The nanobody covered a patch of the tail tube protein from an unclassified Caudoviricetes phage, where two helices meet a pair of strands and their neighboring loops. The strands offered mostly hydrophobic side chains, while the helices and loops mixed in polar and charged ones.

Target sequence: MEKLRRIMIGEKTYPFKIDLNVLEMVQEKYGSVKAFERELFGWRYRKDAEGKQMYSSDGVPMIYIVEPAVTAVKMILPAAVMEGLQIEADEHNRQMEEITEDYILHNCNVPYMDLCVMLQEEFSRCFAAKK

Starting nanobody: QVQLQESGGGLVQAGGSLRVSCAASGRTFGYYTMAWFRQAPGKEREFLAAMDRDGSTAYGDSVRGRFTISRDYAKNSVDLQLDGLRPEDTAVYYCAASPLSFLVAEEEAYLYWGQGTQVTVSS

Backbone model:
């Protein structure tokens, strides 16, 4: 029984988790987890005058940072909260709290960039190397 | 949520060597791309080296061949070996972590920073 991360929505905190169930939804919406990752983390390739991707002398892609895409955040936040609620309901042998995607989106008042960091960290947890 | 702690800075003579270490709390070592930067007084912060989640590495042009980034699994740290030190290497050395899973040299891609450790190279 591992304690889930939590996020303030309305007047209380809710659990959230990104796991295989959420990643499946990501793949269905974005075509790949990688395509989604670029939008959630907010980056673009730098391109030369001919439109080709630029690389450092070490072969590292050159990029620039943009704000994480609101559409990516809107997709994954409710999915992650509902997954967290389902996990807690199952753990306590009860039915999941009824909540809508619209309620979550309307009532999450966490500053946008803080919200993005919380989601990015949970996403990265899925791909952390074992120690 | 991620804490980074540098250590190992100090005074060394030109031509000498020093190892700086970056201890990371939690699972930063396994989540994030880790990097070293430095900043001398009056200069912009300079990219030195990075290691991504898979262990791939990249180096800035000014230090390639002299500095080596590595992991220490026993200490859960990312270290930078500084060899062939010169007075112009004098700077505060910073450890940083990026949520991006691949190598990046852009300072703006790094969200978490340590406090820095001073390296001073005397003639």
């Amino acid at each position: 029984m591992e304690k889930l991360r939590r996020i303030m929505i309305g007047e209380k905190t809710y659990p959230f988790k990104i796991d295989l169930n959420v990643l499946e939804m990501v793949q269905e919406k974005y075509g790949s987890v990688k395509a989604f990752e670029r939008e959630l983390f907010g980056w673009r390739y730098r391109k030369d005058a001919e439109g080709k991707q630029m690389y450092s002398s070490d072969g590292v892609p050159m990029i620039y940072i943009v704000e994480p895409a609101v559409t990516a955040v809107k997709m994954i936040l409710p999915a992650a909260v509902m997954e967290g609620l389902q996990i807690e309901a199952d753990e306590h042998n009860r039915q999941m709290e009824e909540i809508t995607e619209d309620y979550i989106l309307h009532n999450c008042n966490v500053p946008y960039m803080d919200l993005c960091v919380m989601l990015q960290e949970e996403f990265s947890r899925c791909f952390a190397a074992k120690k | 949520q991620v804490q980074l702690q540098e250590s190992g800075g100090g005074l060394v003579q030109a031509g000498g060597s020093l190892r700086v270490s970056c201890a990371a709390s939690g699972r930063t070592f396994g989540y994030y791309t880790m990097a070293w930067f430095r900043q001398a007084p009056g200069k912009e912060r300079e990219f030195l080296a990075a290691m991504d989640r898979d262990g791939s590495t990249a180096y800035g042009d000014s230090v390639r061949g002299r500095f080596t980034i590595s992991r220490d699994y026993a200490k859960n740290s990312v270290d930078l070996q500084l060899d062939g030190l010169r007075p112009e290497d004098t700077a505060v050395y910073y450890c940083a972590a990026s949520p991006l899973s691949f190598l990046v040299a852009e300072e703006e891609a790094y969200l978490y920073w340590g406090q820095g450790t001073q390296v001073t190279v005397s003639s």

Numbering runs sequentially along each chain and follows no antibody scheme. The binder's CDR3 reached from the target's Glu37 and Phe41 across Trp43, Val60, Ile63 and Ile65. CDR1 lay near the target's Ser124 to Ala129, CDR2 touched Phe127, and CDR2 and the adjoining framework met the loop carrying Ser57 and Asp58.

Every structure and binding effect described here was computed, and none was measured. Each variant was built from and compared with the reference, meaning the best design up to that point, initially the starting nanobody.

## Variant 1: Y31R/L111F

The binder's Tyr31, in CDR1, rested against the target's Ser124, Arg125 and Ala128, while Leu111, in CDR3, only grazed Val117 and Gln120. Replacing them with arginine and phenylalanine was predicted to be very unfavorable for binding. No reliable pose emerged. An arginine beside the target's Arg125 might have been repelled, but the two replacements could not be judged separately.

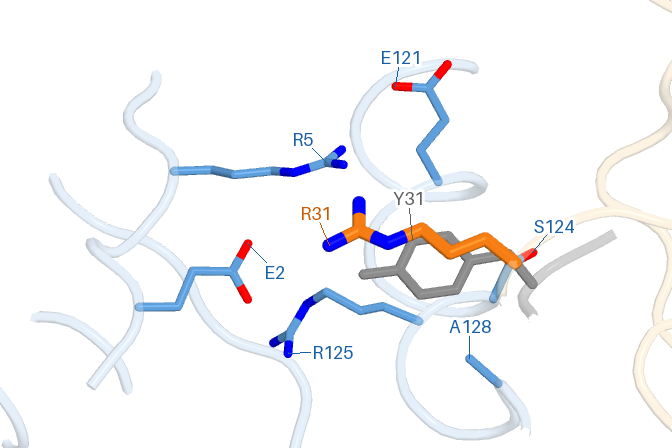
Y31R is shown with the old side chain in gray, the new one in orange and target residues, including Ser124, Arg125 and Ala128, in blue. Only one of the repeated predictions is pictured each time, with dashes for its possible hydrogen bonds; some don't hold up in repeat predictions, and the text doesn't count them.

## Variant 2: L103F

Leu103, in CDR3, lay against Val60 in a target loop. In this binder, L103F sharply reduced predicted binding, and the complex could not be modelled with confidence. Both residues are hydrophobic, so the trouble was probably shape, with the broad ring fitting poorly beside that loop.

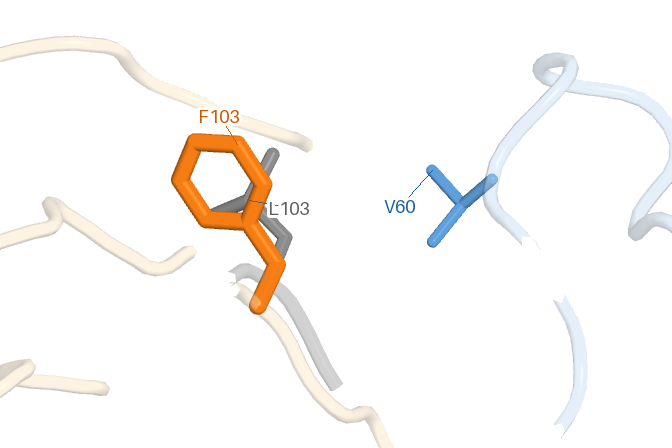
L103F is shown with the target's Val60.

## Variant 3: Y31L/A109K

This variant put leucine in place of Tyr31, which sat on the target's Ser124, Arg125 and Ala128, and lysine in place of CDR3's Ala109, which touched Ile65. Its predicted affinity for the target decreased steeply, and its placement was uncertain. A long, charged lysine seemed a poor partner for Ile65, although the leucine may also have contributed.

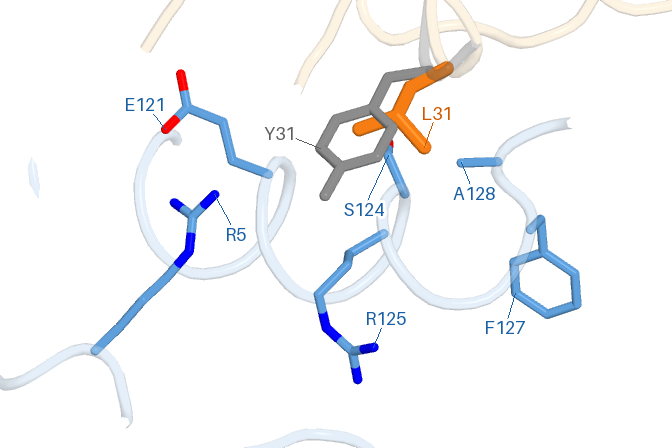
Y31L is shown near the target's Ser124, Arg125 and Ala128, with the variant laid onto the earlier design's pose.

## Variant 4: Y32D

Tyr32, in CDR1, made only glancing contact with the target's Glu121. The model indicated severely impaired binding for Y32D. The aspartate just brushed Ser124 instead, too small a change in contacts to explain the result. Negative charge near Glu121 may have been costly, or the ring may have supported the binder's own loops.

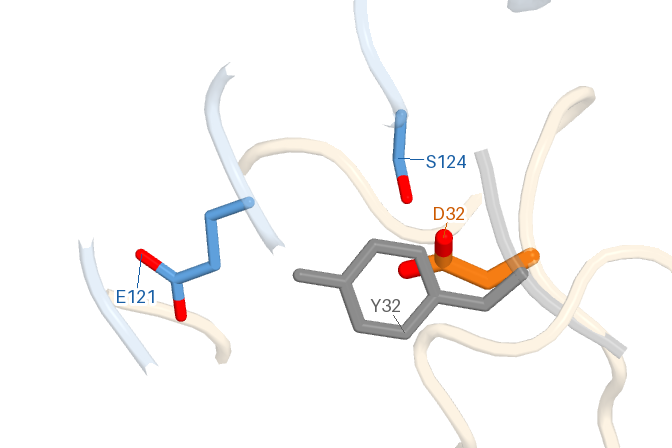
Y32D is shown with the target's Glu121 and Ser124.

## Variant 5: A109W

The methyl group of the binder's Ala109 sat against Ile65 on a target strand. For A109W, predicted binding was far lower, with no dependable pose. Since the lysine-bearing variant had also fared badly, the simplest reading was that this position had little room, even for a hydrophobic side chain.

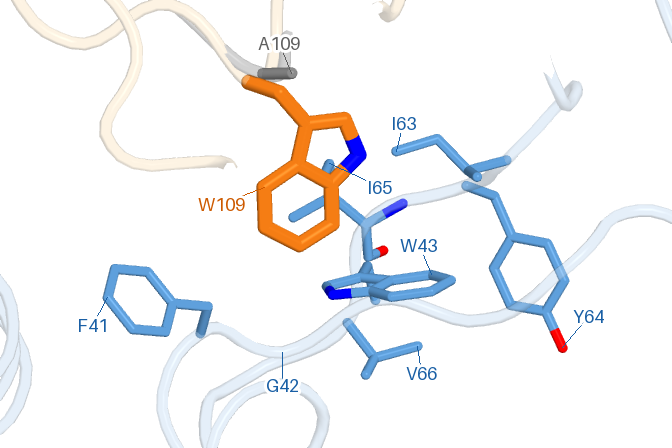
A109W is shown near the target's Trp43, Ile63 and Ile65, with the variant laid onto the earlier design's pose.

## Variant 6: F29Y

Phe29, in CDR1, had no persistent contact with the target. F29Y was predicted to be about neutral for binding. The tyrosine found no lasting partner either, so its added hydroxyl apparently mattered little, and the starting design remained the reference.

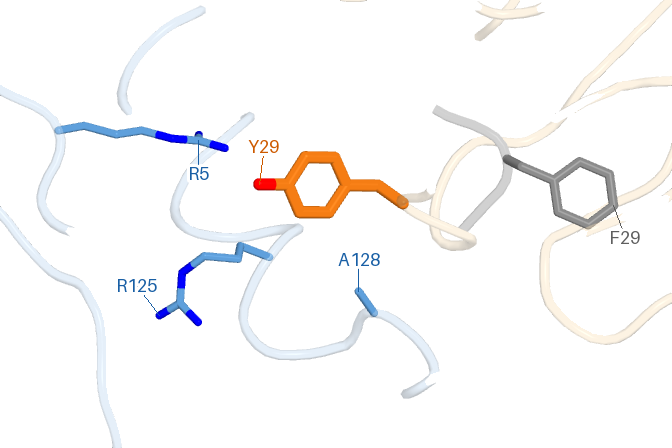
F29Y is shown near the target's Arg5, Arg125 and Ala128, with the old binder laid onto the new pose.

## Variant 7: R53D

Arg53, in CDR2, leaned on the target's Phe127 and hydrogen-bonded to its backbone. In this binder, R53D greatly reduced computed binding and left the pose unresolved. Aspartate is much shorter and cannot donate a hydrogen bond to a backbone carbonyl, so it probably gave up both interactions.

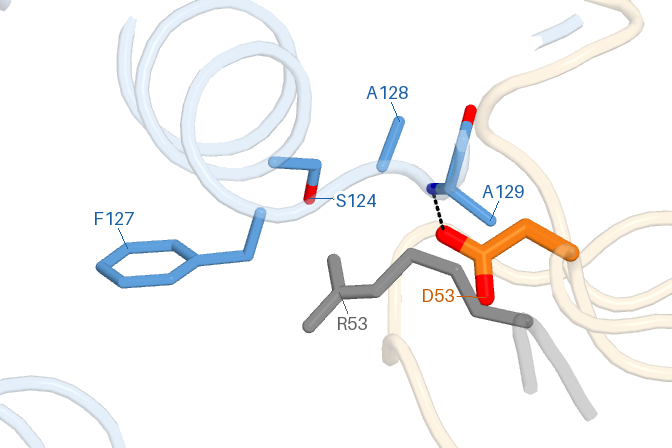
R53D is shown with the target's Ser124, Phe127, Ala128 and Ala129.

## Variant 8: F102S

The ring of Phe102, in CDR3, lay on the target's Trp43 and Ile63. The F102S variant's predicted affinity fell drastically, and no convincing complex was obtained. A small, polar serine could hardly cover those hydrophobic side chains, which suggested that the ring was an anchor.

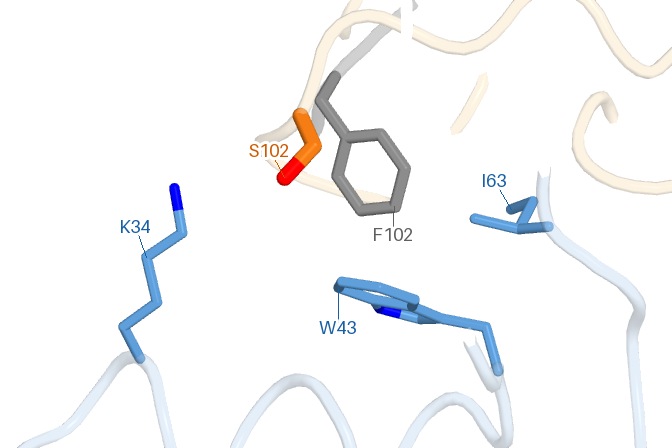
F102S is shown with the target's Lys34, Trp43 and Ile63.

## Variant 9: S101F

Ser101, in CDR3, hydrogen-bonded to Glu37 on a target helix. Modelling of S101F pointed to impaired binding. The phenylalanine rested against Glu37 without that bond, and the binder's Tyr31 lost its contact with Ser124. A nonpolar ring was presumably a poor substitute for a hydroxyl beside a carboxylate.

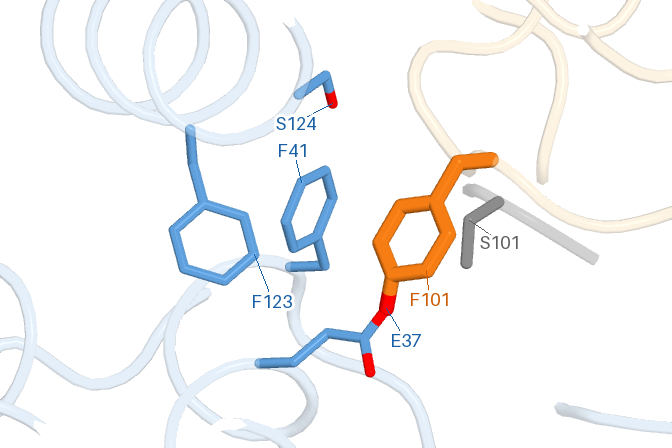
S101F is shown with the target's Glu37, Phe41, Phe123 and Ser124.

## Variant 10: S56R/P99L

Ser56, in CDR2, had no regular partner on the target, and Pro99, in CDR3, touched Phe41. For S56R/P99L, predicted binding was higher, and this variant became the reference.

Leu99 kept the Phe41 contact, extended to the target's Gln120 and Glu121, and made a backbone hydrogen bond with Ser124. The binder's Tyr73 and Leu111 settled against Lys131 and Val117 respectively, while its Glu108 lost a hydrogen bond to the Ile65 backbone. Arg56 stayed unengaged. Leucine bridging the two helices was therefore the likelier source of the gain, though neither replacement was tested alone.

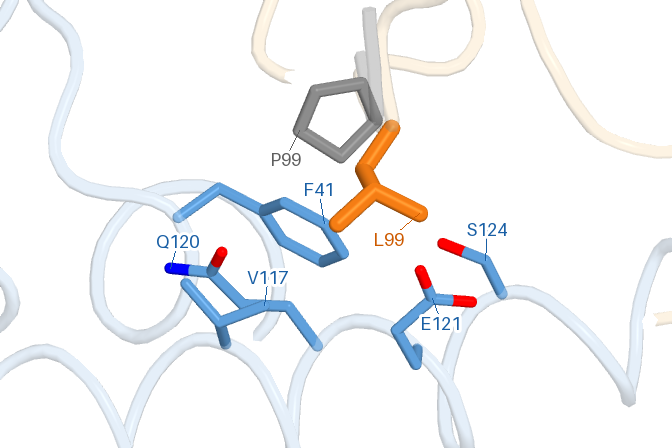
P99L is shown with the target's Phe41, Val117, Gln120, Glu121 and Ser124.

## Variant 11: L99P/L103P

Prolines replaced two CDR3 leucines: Leu99, which spanned the target's Phe41, Gln120, Glu121 and Ser124, and Leu103, which touched Val60. L99P/L103P was predicted to be roughly neutral for binding, and the reference was unchanged.

Pro99 retained only Phe41, while Pro103 still met Val60. Contacts shifted elsewhere too, with the binder's Arg64 taking over from Asp61 in hydrogen-bonding to Ser57. Either both replacements mattered little, or a loss at one position offset a gain at the other.

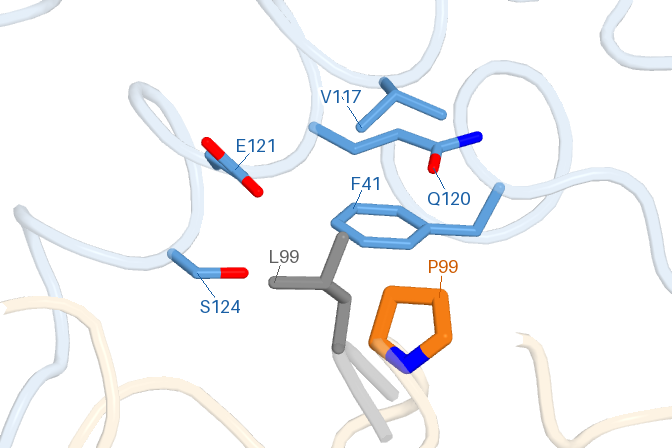
L99P is shown with the target's Phe41, Val117, Gln120, Glu121 and Ser124.

## Variant 12: Y31I

The binder's Tyr31 still lay on the target's Ser124, Arg125 and Ala128. In this binder, Y31I boosted predicted binding, and it was carried forward.

Isoleucine covered the same residues. The binder's Gln1 gained a backbone hydrogen bond with Glu121, and Glu108 recovered its bond to Ile65. Against that, hydrogen bonds from Gly30 and Leu99 and the Tyr73 contact disappeared, and the binder's Arg27 came near the like-charged Arg125. The compact side chain may have let the binder settle better, but these mixed changes gave no clear explanation. The earlier arginine and leucine, each paired with another replacement, offered no clean comparison.

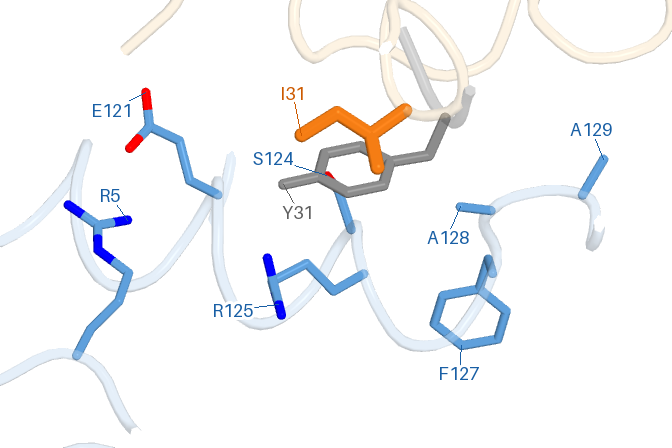
Y31I is shown among target residues including Glu121, Ser124, Arg125 and Ala128.

## Variant 13: E108I

Glu108, in CDR3, both rested on the target's Ile65 and hydrogen-bonded to its backbone. The E108I variant's computed affinity decreased. Isoleucine preserved the packing but could not make the bond. The binder's Tyr73 regained Lys131 and its Arg27 moved away from Arg125, yet this did not compensate, suggesting that a polar group was useful at the strand's edge.

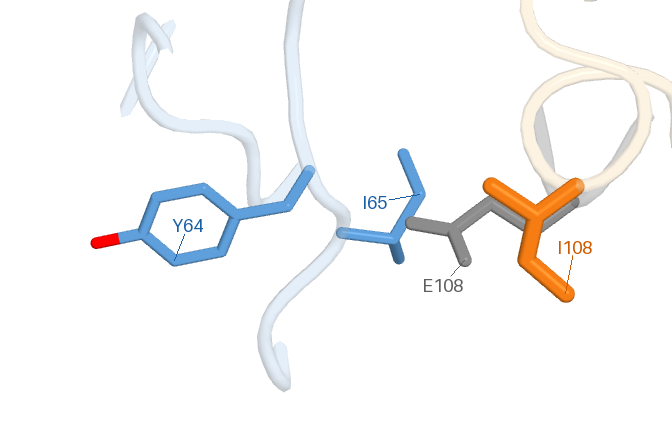
E108I is shown with the target's Tyr64 and Ile65.

## Variant 14: L103P

Leu103, still against the target's Val60, was this time changed to proline alone. The model indicated improved binding for L103P, making it the new reference.

Proline kept the Val60 contact, and the neighboring Phe102 now reached Val60 too. By restricting the backbone, proline may have held CDR3 in a shape that seated the phenylalanine better. The gain also hinted that losing Leu99 had cancelled a similar benefit in variant 11, although position 31 differed there.

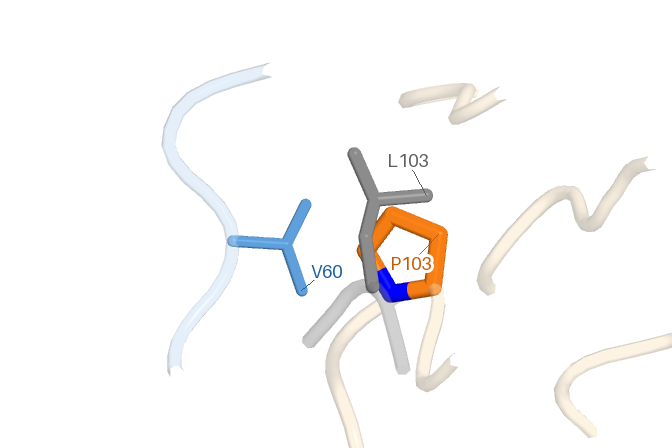
L103P is shown with the target's Val60.

## Variant 15: F102I

The binder's Phe102 now spread across the target's Trp43, Val60, Pro61 and Ile63. For F102I, predicted binding was lower. Isoleucine held only Trp43, and the binder's Ala109 came away from Ile65. A new hydrogen bond from Arg56 to the target's Gly59 backbone did not make up the difference. Taken with the serine result, this suggested that the site needed the ring's breadth as well as its hydrophobicity.

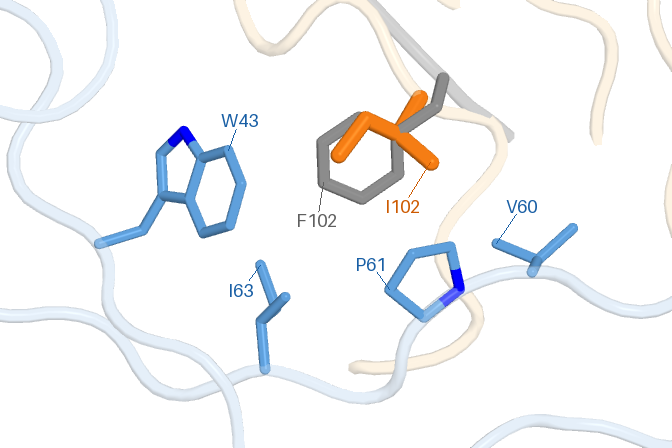
F102I is shown with the target's Trp43, Val60, Pro61 and Ile63.

## Variant 16: P103I

Pro103, in CDR3, sat against the target's Val60. P103I was predicted to be unfavorable for binding and was not kept. Isoleucine still touched Val60, but Phe102 no longer did, and the binder's Arg64 exchanged its hydrogen bond to Ser57 for packing on Asp58. As leucine, isoleucine and proline all reached Val60, proline's advantage probably lay in shaping the loop.

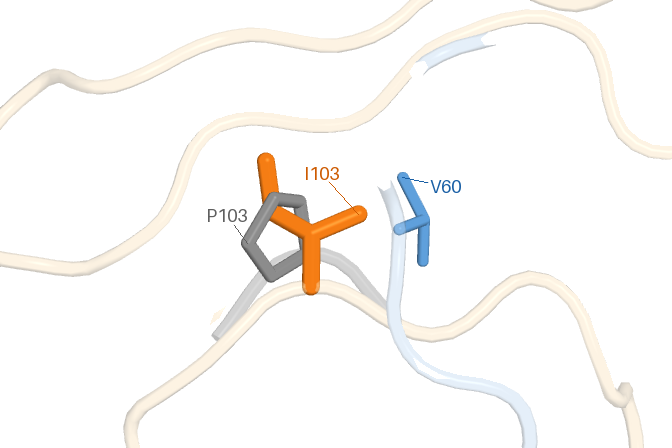
P103I is shown with the target's Val60.

## The resulting design

The best design overall was variant 14, carrying Y31I/S56R/P99L/L103P. It was predicted to bind far better than the starting nanobody, and its interface was modelled with confidence.

Final nanobody: QVQLQESGGGLVQAGGSLRVSCAASGRTFGIYTMAWFRQAPGKEREFLAAMDRDGRTAYGDSVRGRFTISRDYAKNSVDLQLDGLRPEDTAVYYCAASLLSFPVAEEEAYLYWGQGTQVTVSS

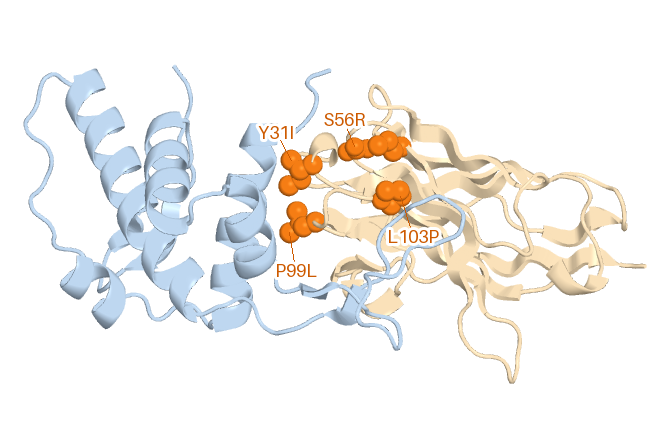
The whole final complex is shown with the target in pale blue, the binder in pale orange and the side chains that differ from the start as orange spheres.

## What this target wants from a binder

The predictions favored a CDR3 that covered the target's hydrophobic strands and adjoining loop. That meant a broad aromatic ring at binder position 102 over Trp43, Val60, Pro61 and Ile63, proline beside it at 103, and a small residue at 109 against Ile65. Leucine at 99, linking Phe41 with Gln120 and Glu121, probably helped, whereas no benefit was established for Arg56. In CDR1, isoleucine at 31 was preferred to tyrosine against Ser124 and Arg125.

Around that core, the models favored keeping the binder's Ser101 for its hydrogen bond to Glu37 and Arg53 against Phe127. They also favored Tyr32, which finally hydrogen-bonded to Glu121, and Glu108, which finally packed on Ile65 and formed a salt bridge with Arg46. The binder's Leu100, Val104 and Glu106, and its contacts with the target's Ser57 and Asp58, were part of the interface but were never tested directly.

The predictions argued against aspartate at binder positions 32 and 53, bulky rings at 101, 103 and 109, smaller side chains at 102, and trading the carboxylate at 108 for hydrophobic packing alone.